# Mutating an antibody Fv against silkworm TDRD12

TDRD12 is a putative ATP-dependent RNA helicase from the silkworm, Bombyx mori. The sequence used here may represent a single domain of it.

Target sequence: LSKPKICWSQNKNTVKLKILIAGIEDYKLKIEDRAVAFSANHCDVEYGFKLELYGVVDVNKSRHSNKGQYVLVTMTKLMCRNWLALT

The site spanned several strands and nearby loops, and the binder was an antibody Fv made of VH and VL chains.

Starting binder: VH: QVQLVQSGAEVKKPGASVKVSCKAFGYTFTGHMMHWVRQAPGQGLEWVGWINPNEGYTKYAQKFQGRVTMTRDTSISTAYMELSRLRSDDTAVYYCARWEEDYEFGAFDVWGQGTMVTVSS VL: DIQMTQSPSSVSASVGDRVTIACRASQDIKSYLNWYQQRPGKAPQLLIYASSSLQSGVPSRFSGSGSGTDFTLTINSLQPEDFATYYCQQQDLFPYTFGGGTKLEIK

Predicted starting complex, target first:
């Protein structure tokens, strides 16, 4: 099970995670209050990971979309504070 | 000064193929995605597909799947689009366009001058 | 795919007028919306990205606004060189899609 490259950024209100797989057609992404899980098959390679997040996110205000070059995950923080790390 | 220069106009018969080139100047060719967008006479813009010039990965719009092939030659900073089994409704200006992305916001910031492809019997 | 609907399809206006062009997305695209200008016989050029951010070199009489599904391009004090067709494009969900265009004619 291959782990795709990821990068991330934040402000006080949000965490943005980029899952760096270009040209992906289908994927599964589950956001939980303290975790995010990803899986996909792409070019006959199985990708997946699960991250335990540094802080708590509001699942109902969190979203994701395929941007072509990557999947962007935008997670709304429950507490409006900067995280010291992603996990 | 960033610039994309495309090959000249082509006239083709139905069933033929056309290969359009797009040479990049003024930036690191492999550092940006390259897209192809076409425009039939008097019509709007239609996305054809994209290529990652660094790795060669491509993705095509569904209507062109099986008829379009996008390639590149990094040694001469040039992208190519080949469209096969041409038909009259493929008559259009074909543009290459560089995708520029600032963090999460991307756009086509530089376009080639366009290549007119005319398909007529 | 996300459908982008522009209105009006064409508009005539005089030099100095304020012109507003609308673009509607078939679903929430947040602020991932670009505007392009295409002068007759020329390639499109980027005007605005991220709904409201003005591309370098674009005159300040151009502005963009909106979020979600409804977006607006405004040209204040229309100039003769603004005679062109304007396209919106969403960048929220691949594949990126264009609106049908709005042709601006100077009276």
């Amino acid at each position: 099970l291959s782990k795709p490259k990821i990068c991330w950024s934040q402000n006080k209100n949000t965490v943005k995670l980029k899952i760096l797989i270009a040209g992906i057609e289908d994927y599964k992404l589950k956001i939980e209050d303290r975790a995010v899980a990803f899986s996909a098959n792409h070019c006959d390679v199985e990708y997946g990971f699960k991250l335990e997040l540094y802080g708590v996110v509001d699942v109902n205000k969190s979203r994701h979309s395929n941007k072509g070059q990557y999947v962007l995950v935008t997670m709304t923080k429950l507490m409006c504070r900067n995280w010291l790390a992603l996990t | 000064q960033v610039q994309l220069v495309q090959s000249g106009a082509e006239v083709k018969k139905p069933g033929a193929s056309v290969k359009v080139s797009c040479k990049a100047f003024g930036y690191t060719f492999t550092g940006h995605m390259m897209h192809w967008v076409r425009q039939a006479p008097g019509q709007g813009l239609e996305w054809v597909g994209w290529i990652n010039p660094n790795e060669g990965y491509t993705k095509y719009a569904q209507k062109f799947q099986g008829r379009v092939t996008m390639t590149r030659d990094t040694s001469i900073s040039t992208a190519y689009m080949e469209l096969s089994r041409l038909r009259s409704d493929d008559t259009a200006v074909y543009y290459c366009a560089r995708w520029e992305e600032d963090y999460e916001f991307g756009a086509f910031d530089v376009w080639g001058q366009g290549t007119m492809v005319t398909v007529s019997s | 795919d996300i459908q982008m609907t522009q209105s009006p399809s064409s508009v005539s206006a005089s030099v100095g007028d304020r012109v507003t062009i609308a673009c509607r997305a078939s679903q929430d695209i947040k602020s991932y919306l670009n505007w392009y200008q295409q002068r007759p016989g020329k390639a499109p050029q980027l005007l605005i990205y991220a709904s409201s951010s003005l591309q370098s070199g674009v005159p300040s009489r151009f502005s963009g606004s909106g979020s979600g599904t409804d977006f607006t391009l405004t040209i204040n004090s229309l100039q003769p060189e603004d005679f062109a067709t304007y396209y919106c494009q969403q960048q929220d969900l691949f594949p990126y899609t264009f609106g049908g265009g709005t042709k601006l004619e100077i009276k």

Numbering runs sequentially along each chain, without an antibody numbering scheme. On the target, the site included the strand residues Cys7 to Ser9, Lys16 and Lys18, a loop bearing Ala22, Gly23 and Glu25, and a strand-loop-strand stretch from Arg63 to Leu72.

Each round mutated the template, meaning the best design so far. All structures and binding changes came from computational prediction, and none was measured.

## Round 1: VH p.Glu104Phe

The sequence containing VH p.Glu104Phe was predicted to bind the target far more loosely. In CDR-H3, Glu104 had rested against target Lys16 and formed a salt bridge with it. Phenylalanine offered no charge to pair with the lysine, a likely reason that no reliable binding pose emerged. The starting design remained the template.

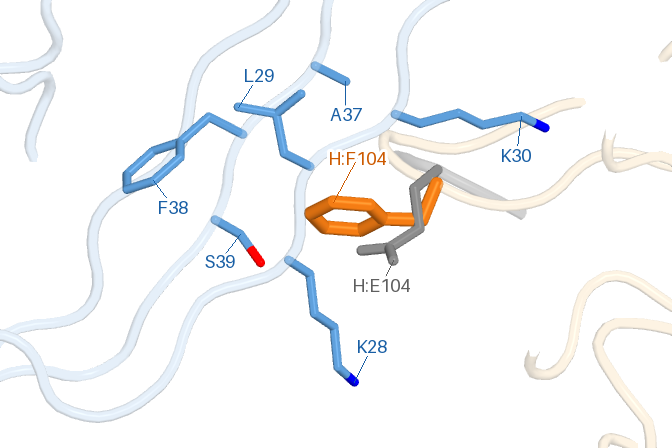
VH p.Glu104Phe, with the old binder overlaid on the new pose, the old side chain gray, the new one orange, and target residues including Lys28, Lys30 and Phe38 blue. The close-ups each come from a single predicted structure, whose polar contacts are dashed; the discussion ignores those that don't recur across predictions.

## Round 2: VH p.Glu104Asp

Carrying VH p.Glu104Asp, the binder was predicted to bind better than the template. Aspartate, one methylene shorter, kept the salt bridge to target Lys16 and also touched target Leu72.

Next door, VH Tyr103 traded its hydrogen bond to target Ser9 for backbone-mediated ones with target Lys16 and Tyr70, while the backbone of VL Asp92 lost a hydrogen bond to target Lys67. The shorter acid may have seated CDR-H3 more snugly. This variant became the template.

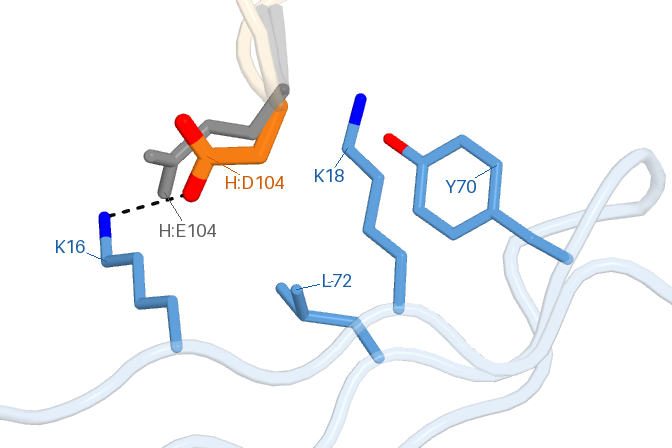
VH p.Glu104Asp beside target Lys16, Lys18, Tyr70 and Leu72.

## Round 3: VL p.Phe94Met

Owing to VL p.Phe94Met, the modelled complex weakened sharply. In CDR-L3, Phe94 had lain against target Lys67 and Gly68, its backbone hydrogen-bonded to that of target Asn66. The methionine variant could not be placed with confidence, suggesting that a flexible chain was a poor substitute for a flat ring on this loop. Phe94 stayed.

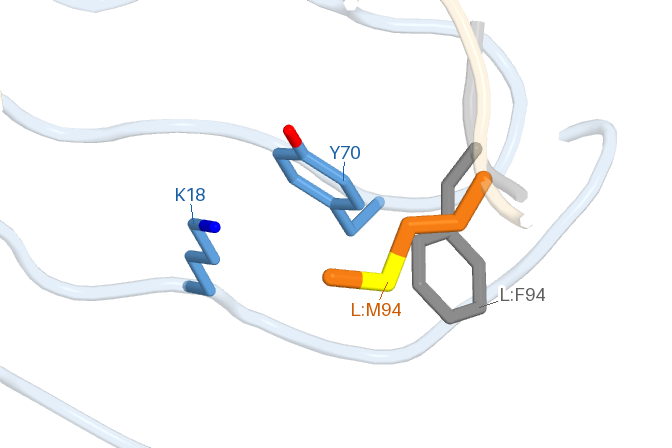
VL p.Phe94Met with target Lys18 and Tyr70, the old binder overlaid on the new pose.

## Round 4: VH p.Lys59Asp

With VH p.Lys59Asp, predicted binding was much like the template's. Lys59, in CDR-H2, had formed a salt bridge with target Glu25. After the charge reversal, the binder adopted a different pose in which Asp59 paired with target Lys61. The tie therefore said little about whether the original pose could tolerate an acid here, and the mutation was not kept.

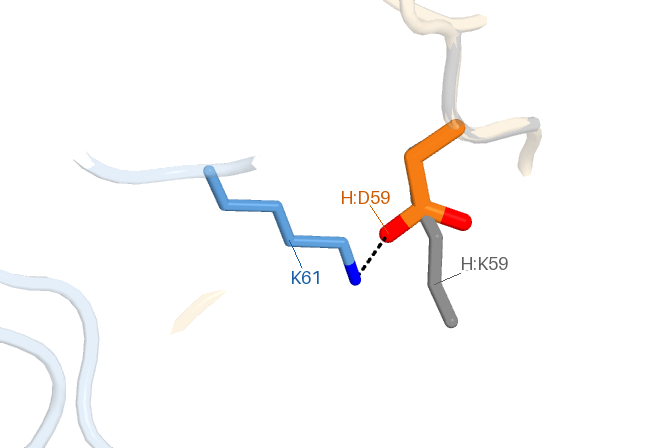
VH p.Lys59Asp with target Lys61, the old binder overlaid on the new pose.

## Round 5: VH p.Asp104Thr

The sequence containing VH p.Asp104Thr bound far more loosely in the prediction. Asp104 had paired with target Lys16 and touched target Leu72, whereas the threonine variant had no dependable pose. Threonine is similar in size but neutral, so the missing charge was the probable cause. The template kept Asp104.

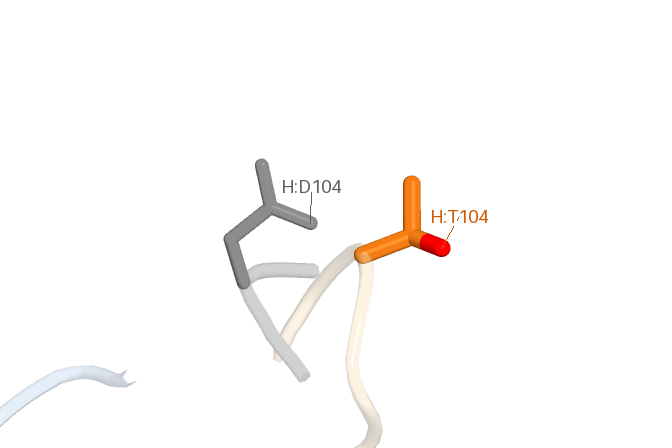
VH p.Asp104Thr, with the old binder overlaid on the new pose.

## Round 6: VH p.Glu101Lys

Carrying VH p.Glu101Lys, the binder was expected to bind far worse than the template. Glu101, in CDR-H3, had leaned on target Tyr70 and hydrogen-bonded to it. Lysine left no convincing pose, perhaps because it removed a hydrogen-bond acceptor and brought positive charge toward a surface already bearing lysines. The mutation was dropped.

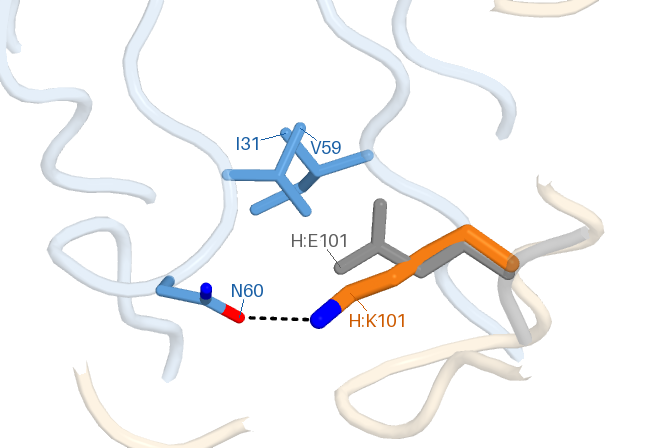
VH p.Glu101Lys with target Ile31, Val59 and Asn60, the old binder overlaid on the new pose.

## Round 7: VH p.Met33Phe and p.Tyr103Trp

Owing to VH p.Met33Phe and p.Tyr103Trp together, the modelled complex strengthened. In CDR-H1, Met33 had touched target Gln69, and Phe33 reached target Ala22 as well. In CDR-H3, Trp103 gave up tyrosine's side-chain hydrogen bonds but extended its packing from target Trp8, Ser9 and Lys18 to Cys7 and Lys16.

Elsewhere, VH Trp50 met target Gly23, and VH Glu101 gained a salt bridge to target Lys18. Larger rings plausibly covered more surface, though neither mutation could be credited alone. Both entered the template.

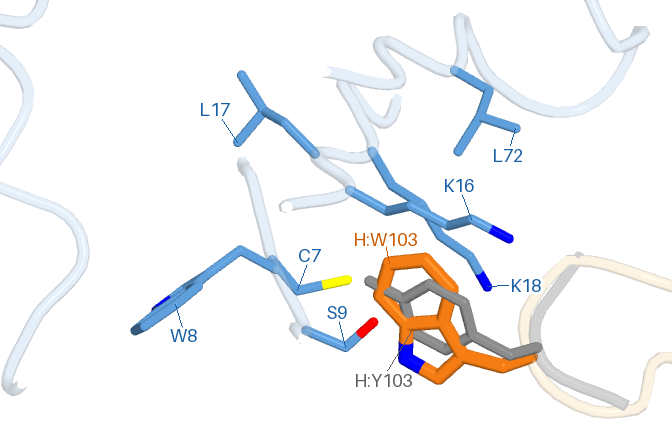
VH p.Tyr103Trp among target Cys7, Trp8, Ser9, Lys16 and Lys18.

## Round 8: VH p.Trp103Phe

With VH p.Trp103Phe, computed binding stayed about level with the template. The smaller ring touched the same target residues, although the backbone hydrogen bond to target Tyr70 disappeared. VH His35 and Trp99 picked up target Gln69, and VH Tyr57 hydrogen-bonded to target His42, which may have compensated. The template retained Trp103.

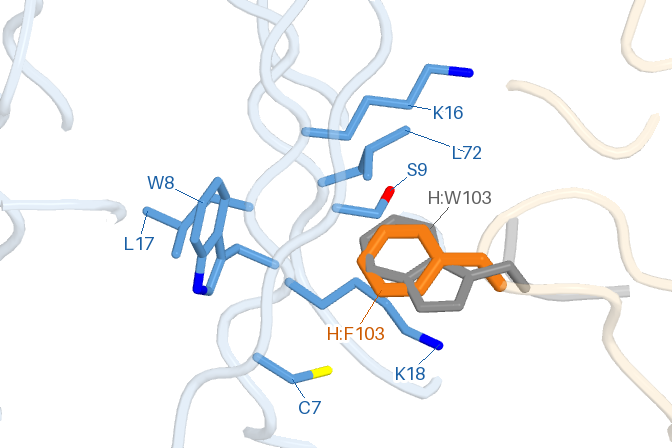
VH p.Trp103Phe among target Cys7, Trp8, Ser9, Lys16 and Lys18.

## Round 9: VH p.Lys59His and p.Trp103Tyr

The sequence containing VH p.Lys59His and p.Trp103Tyr bound with roughly unchanged predicted tightness. His59 rested on target Gly23, without lysine's hydrogen bond to that residue or its salt bridge to target Glu25. Tyr103 kept only a backbone hydrogen bond to target Lys18.

VL Lys30 and Tyr96 also lost packing, while the contacts with target Gln69 and His42 seen in round 8 returned. The contacts did not readily explain a tie after such losses. Neither mutation was carried forward.

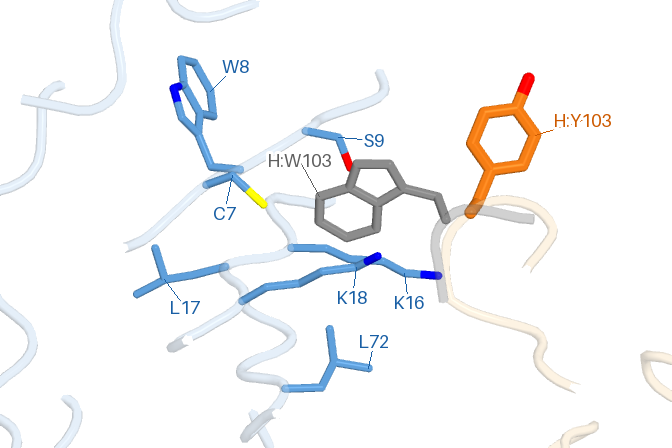
VH p.Trp103Tyr with target Cys7, Trp8, Ser9, Lys16 and Lys18.

## Round 10: VH p.Phe33Leu and p.Trp103Glu

Carrying VH p.Phe33Leu and p.Trp103Glu, the binder was predicted to bind far worse. Phe33 had covered target Ala22 and Gln69, and Trp103 had spread across the strands around target Trp8 and Lys18. Without those rings, no trustworthy pose was found. Lost packing was a plausible cause, but the two effects could not be separated. The template stood.

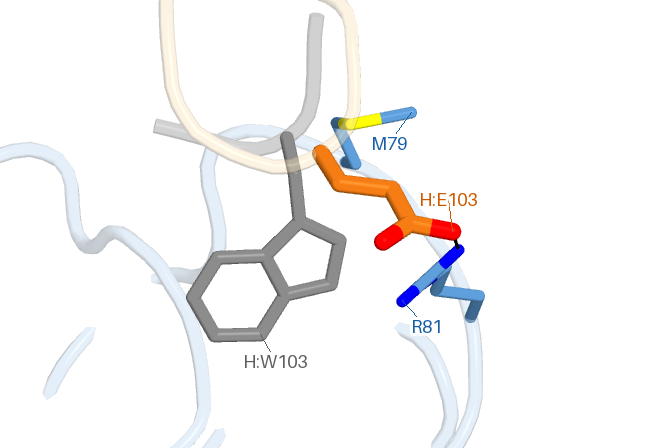
VH p.Trp103Glu with target Met79 and Arg81, the old binder overlaid on the new pose.

## Round 11: VL p.Lys30Glu

Owing to VL p.Lys30Glu, the modelled complex strengthened slightly. Lys30, in CDR-L1, had held a positive charge against target Arg63. Glutamate replaced that likely repulsion with a salt bridge, and VL Asp92 also paired with the arginine.

Meanwhile, VH Trp50 left target Gly68 and Gln69, and VH Glu101 lost its bridge to target Lys18, possibly limiting the gain. This variant became the template.

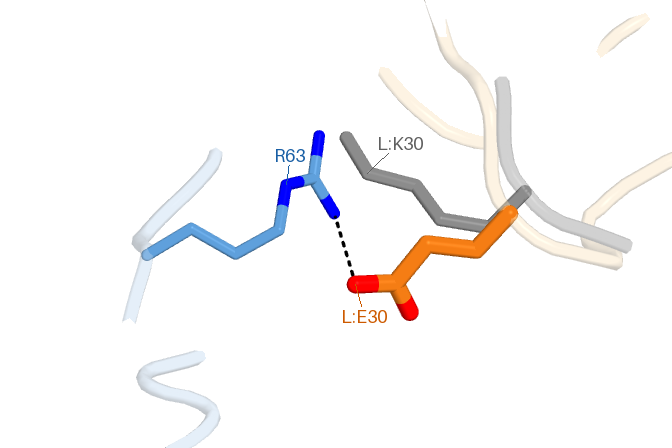
VL p.Lys30Glu beside target Arg63.

## Round 12: VH p.Asp104Trp

With VH p.Asp104Trp, predicted binding was far looser. Tryptophan lay against target Lys16 but could not reproduce aspartate's salt bridge, and the contact with target Leu72 vanished. Neighboring VH Trp103 lost its backbone hydrogen bonds to target Lys18 and Tyr70, so the extra bulk may also have displaced the loop. Asp104 stayed.

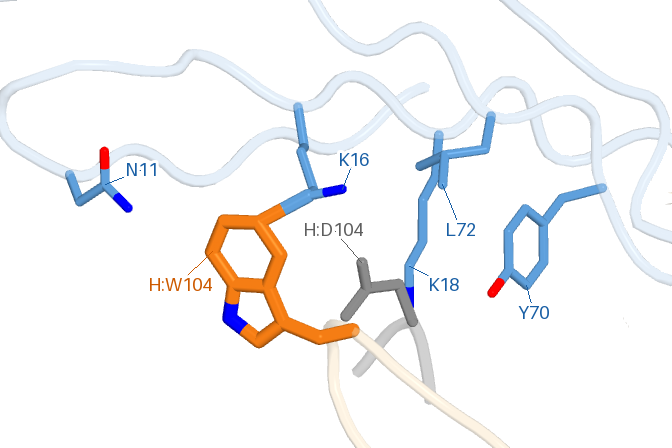
VH p.Asp104Trp with target Asn11, Lys16, Lys18, Tyr70 and Leu72.

## Round 13: VH p.Phe33Asn

The sequence containing VH p.Phe33Asn was computed to bind far more loosely. Asparagine still touched target Gln69 but no longer reached target Ala22. VH Trp50 slipped from target Ala22 and Gly23 to Gly68, and VH Lys59 lost its bridge to target Glu25. Despite a new hydrogen bond from VH Asn52 to target Gln69, the small polar residue apparently supported this patch poorly. Phe33 was retained.

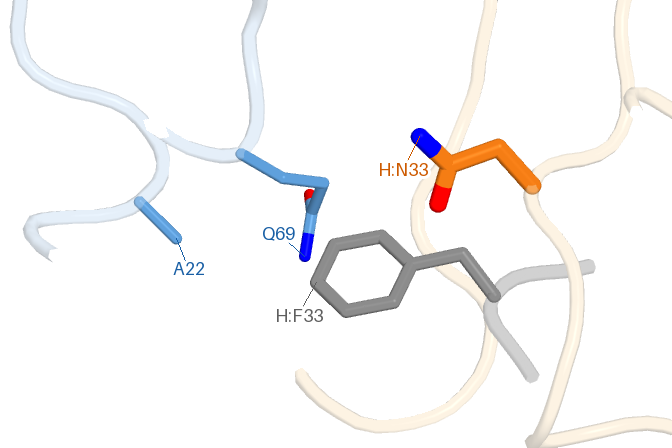
VH p.Phe33Asn with target Ala22 and Gln69.

## Round 14: VH p.Trp103Phe

Carrying VH p.Trp103Phe, now alongside VL Glu30, the binder was predicted to bind worse than the template. Phenylalanine kept tryptophan's packing partners and backbone hydrogen bonds, and VH Asp104 added packing against target Lys16, so the contacts did not explain the decline. The same mutation had been neutral in round 8, suggesting either dependence on background or variability in the prediction. Trp103 stayed.

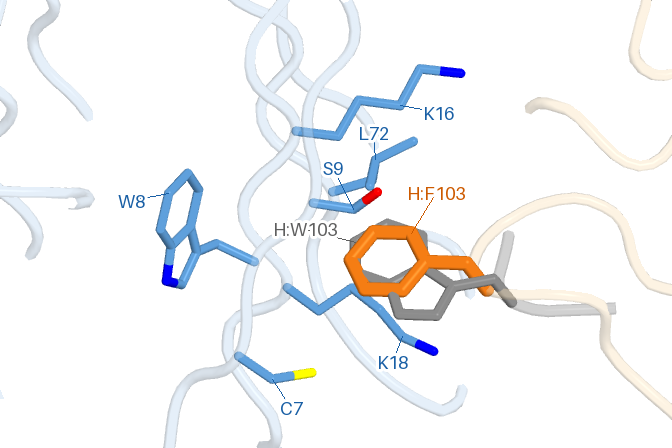
VH p.Trp103Phe with target Cys7, Trp8, Ser9, Lys16, Lys18 and Leu72.

## The final design

The best design was the round 11 variant, combining VH p.Met33Phe, p.Tyr103Trp and p.Glu104Asp with VL p.Lys30Glu. Its predicted binding was far better than the starting design's, and its interface was modelled with confidence.

Final binder: VH: QVQLVQSGAEVKKPGASVKVSCKAFGYTFTGHFMHWVRQAPGQGLEWVGWINPNEGYTKYAQKFQGRVTMTRDTSISTAYMELSRLRSDDTAVYYCARWEEDWDFGAFDVWGQGTMVTVSS VL: DIQMTQSPSSVSASVGDRVTIACRASQDIESYLNWYQQRPGKAPQLLIYASSSLQSGVPSRFSGSGSGTDFTLTINSLQPEDFATYYCQQQDLFPYTFGGGTKLEIK

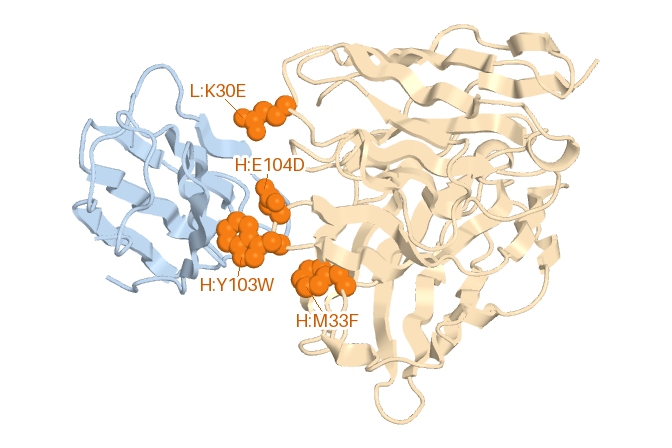
The whole final complex, with the target pale blue, the binder pale orange and side chains that differ from the start as orange spheres.

## What this target wants from a binder

The predictions favored acids facing the target's basic residues. VH position 104 was the clearest case: opposite target Lys16, aspartate beat glutamate, while phenylalanine, threonine and tryptophan fared far worse. Glutamate was also preferred to lysine, strongly at VH 101 beside target Tyr70 and slightly at VL 30 opposite target Arg63.

For packing, they favored aromatic rings: phenylalanine at VL 94 over target Lys67 and Gly68, phenylalanine at VH 33 against target Ala22 and Gln69, and tryptophan at VH 103 across the strands, where smaller rings sometimes kept pace. VH Lys59 paired with target Glu25 but appeared less critical. The changes to avoid, by these predictions, were removing the CDR-H3 acids at 101 and 104 and replacing the interface rings with flexible or small polar side chains.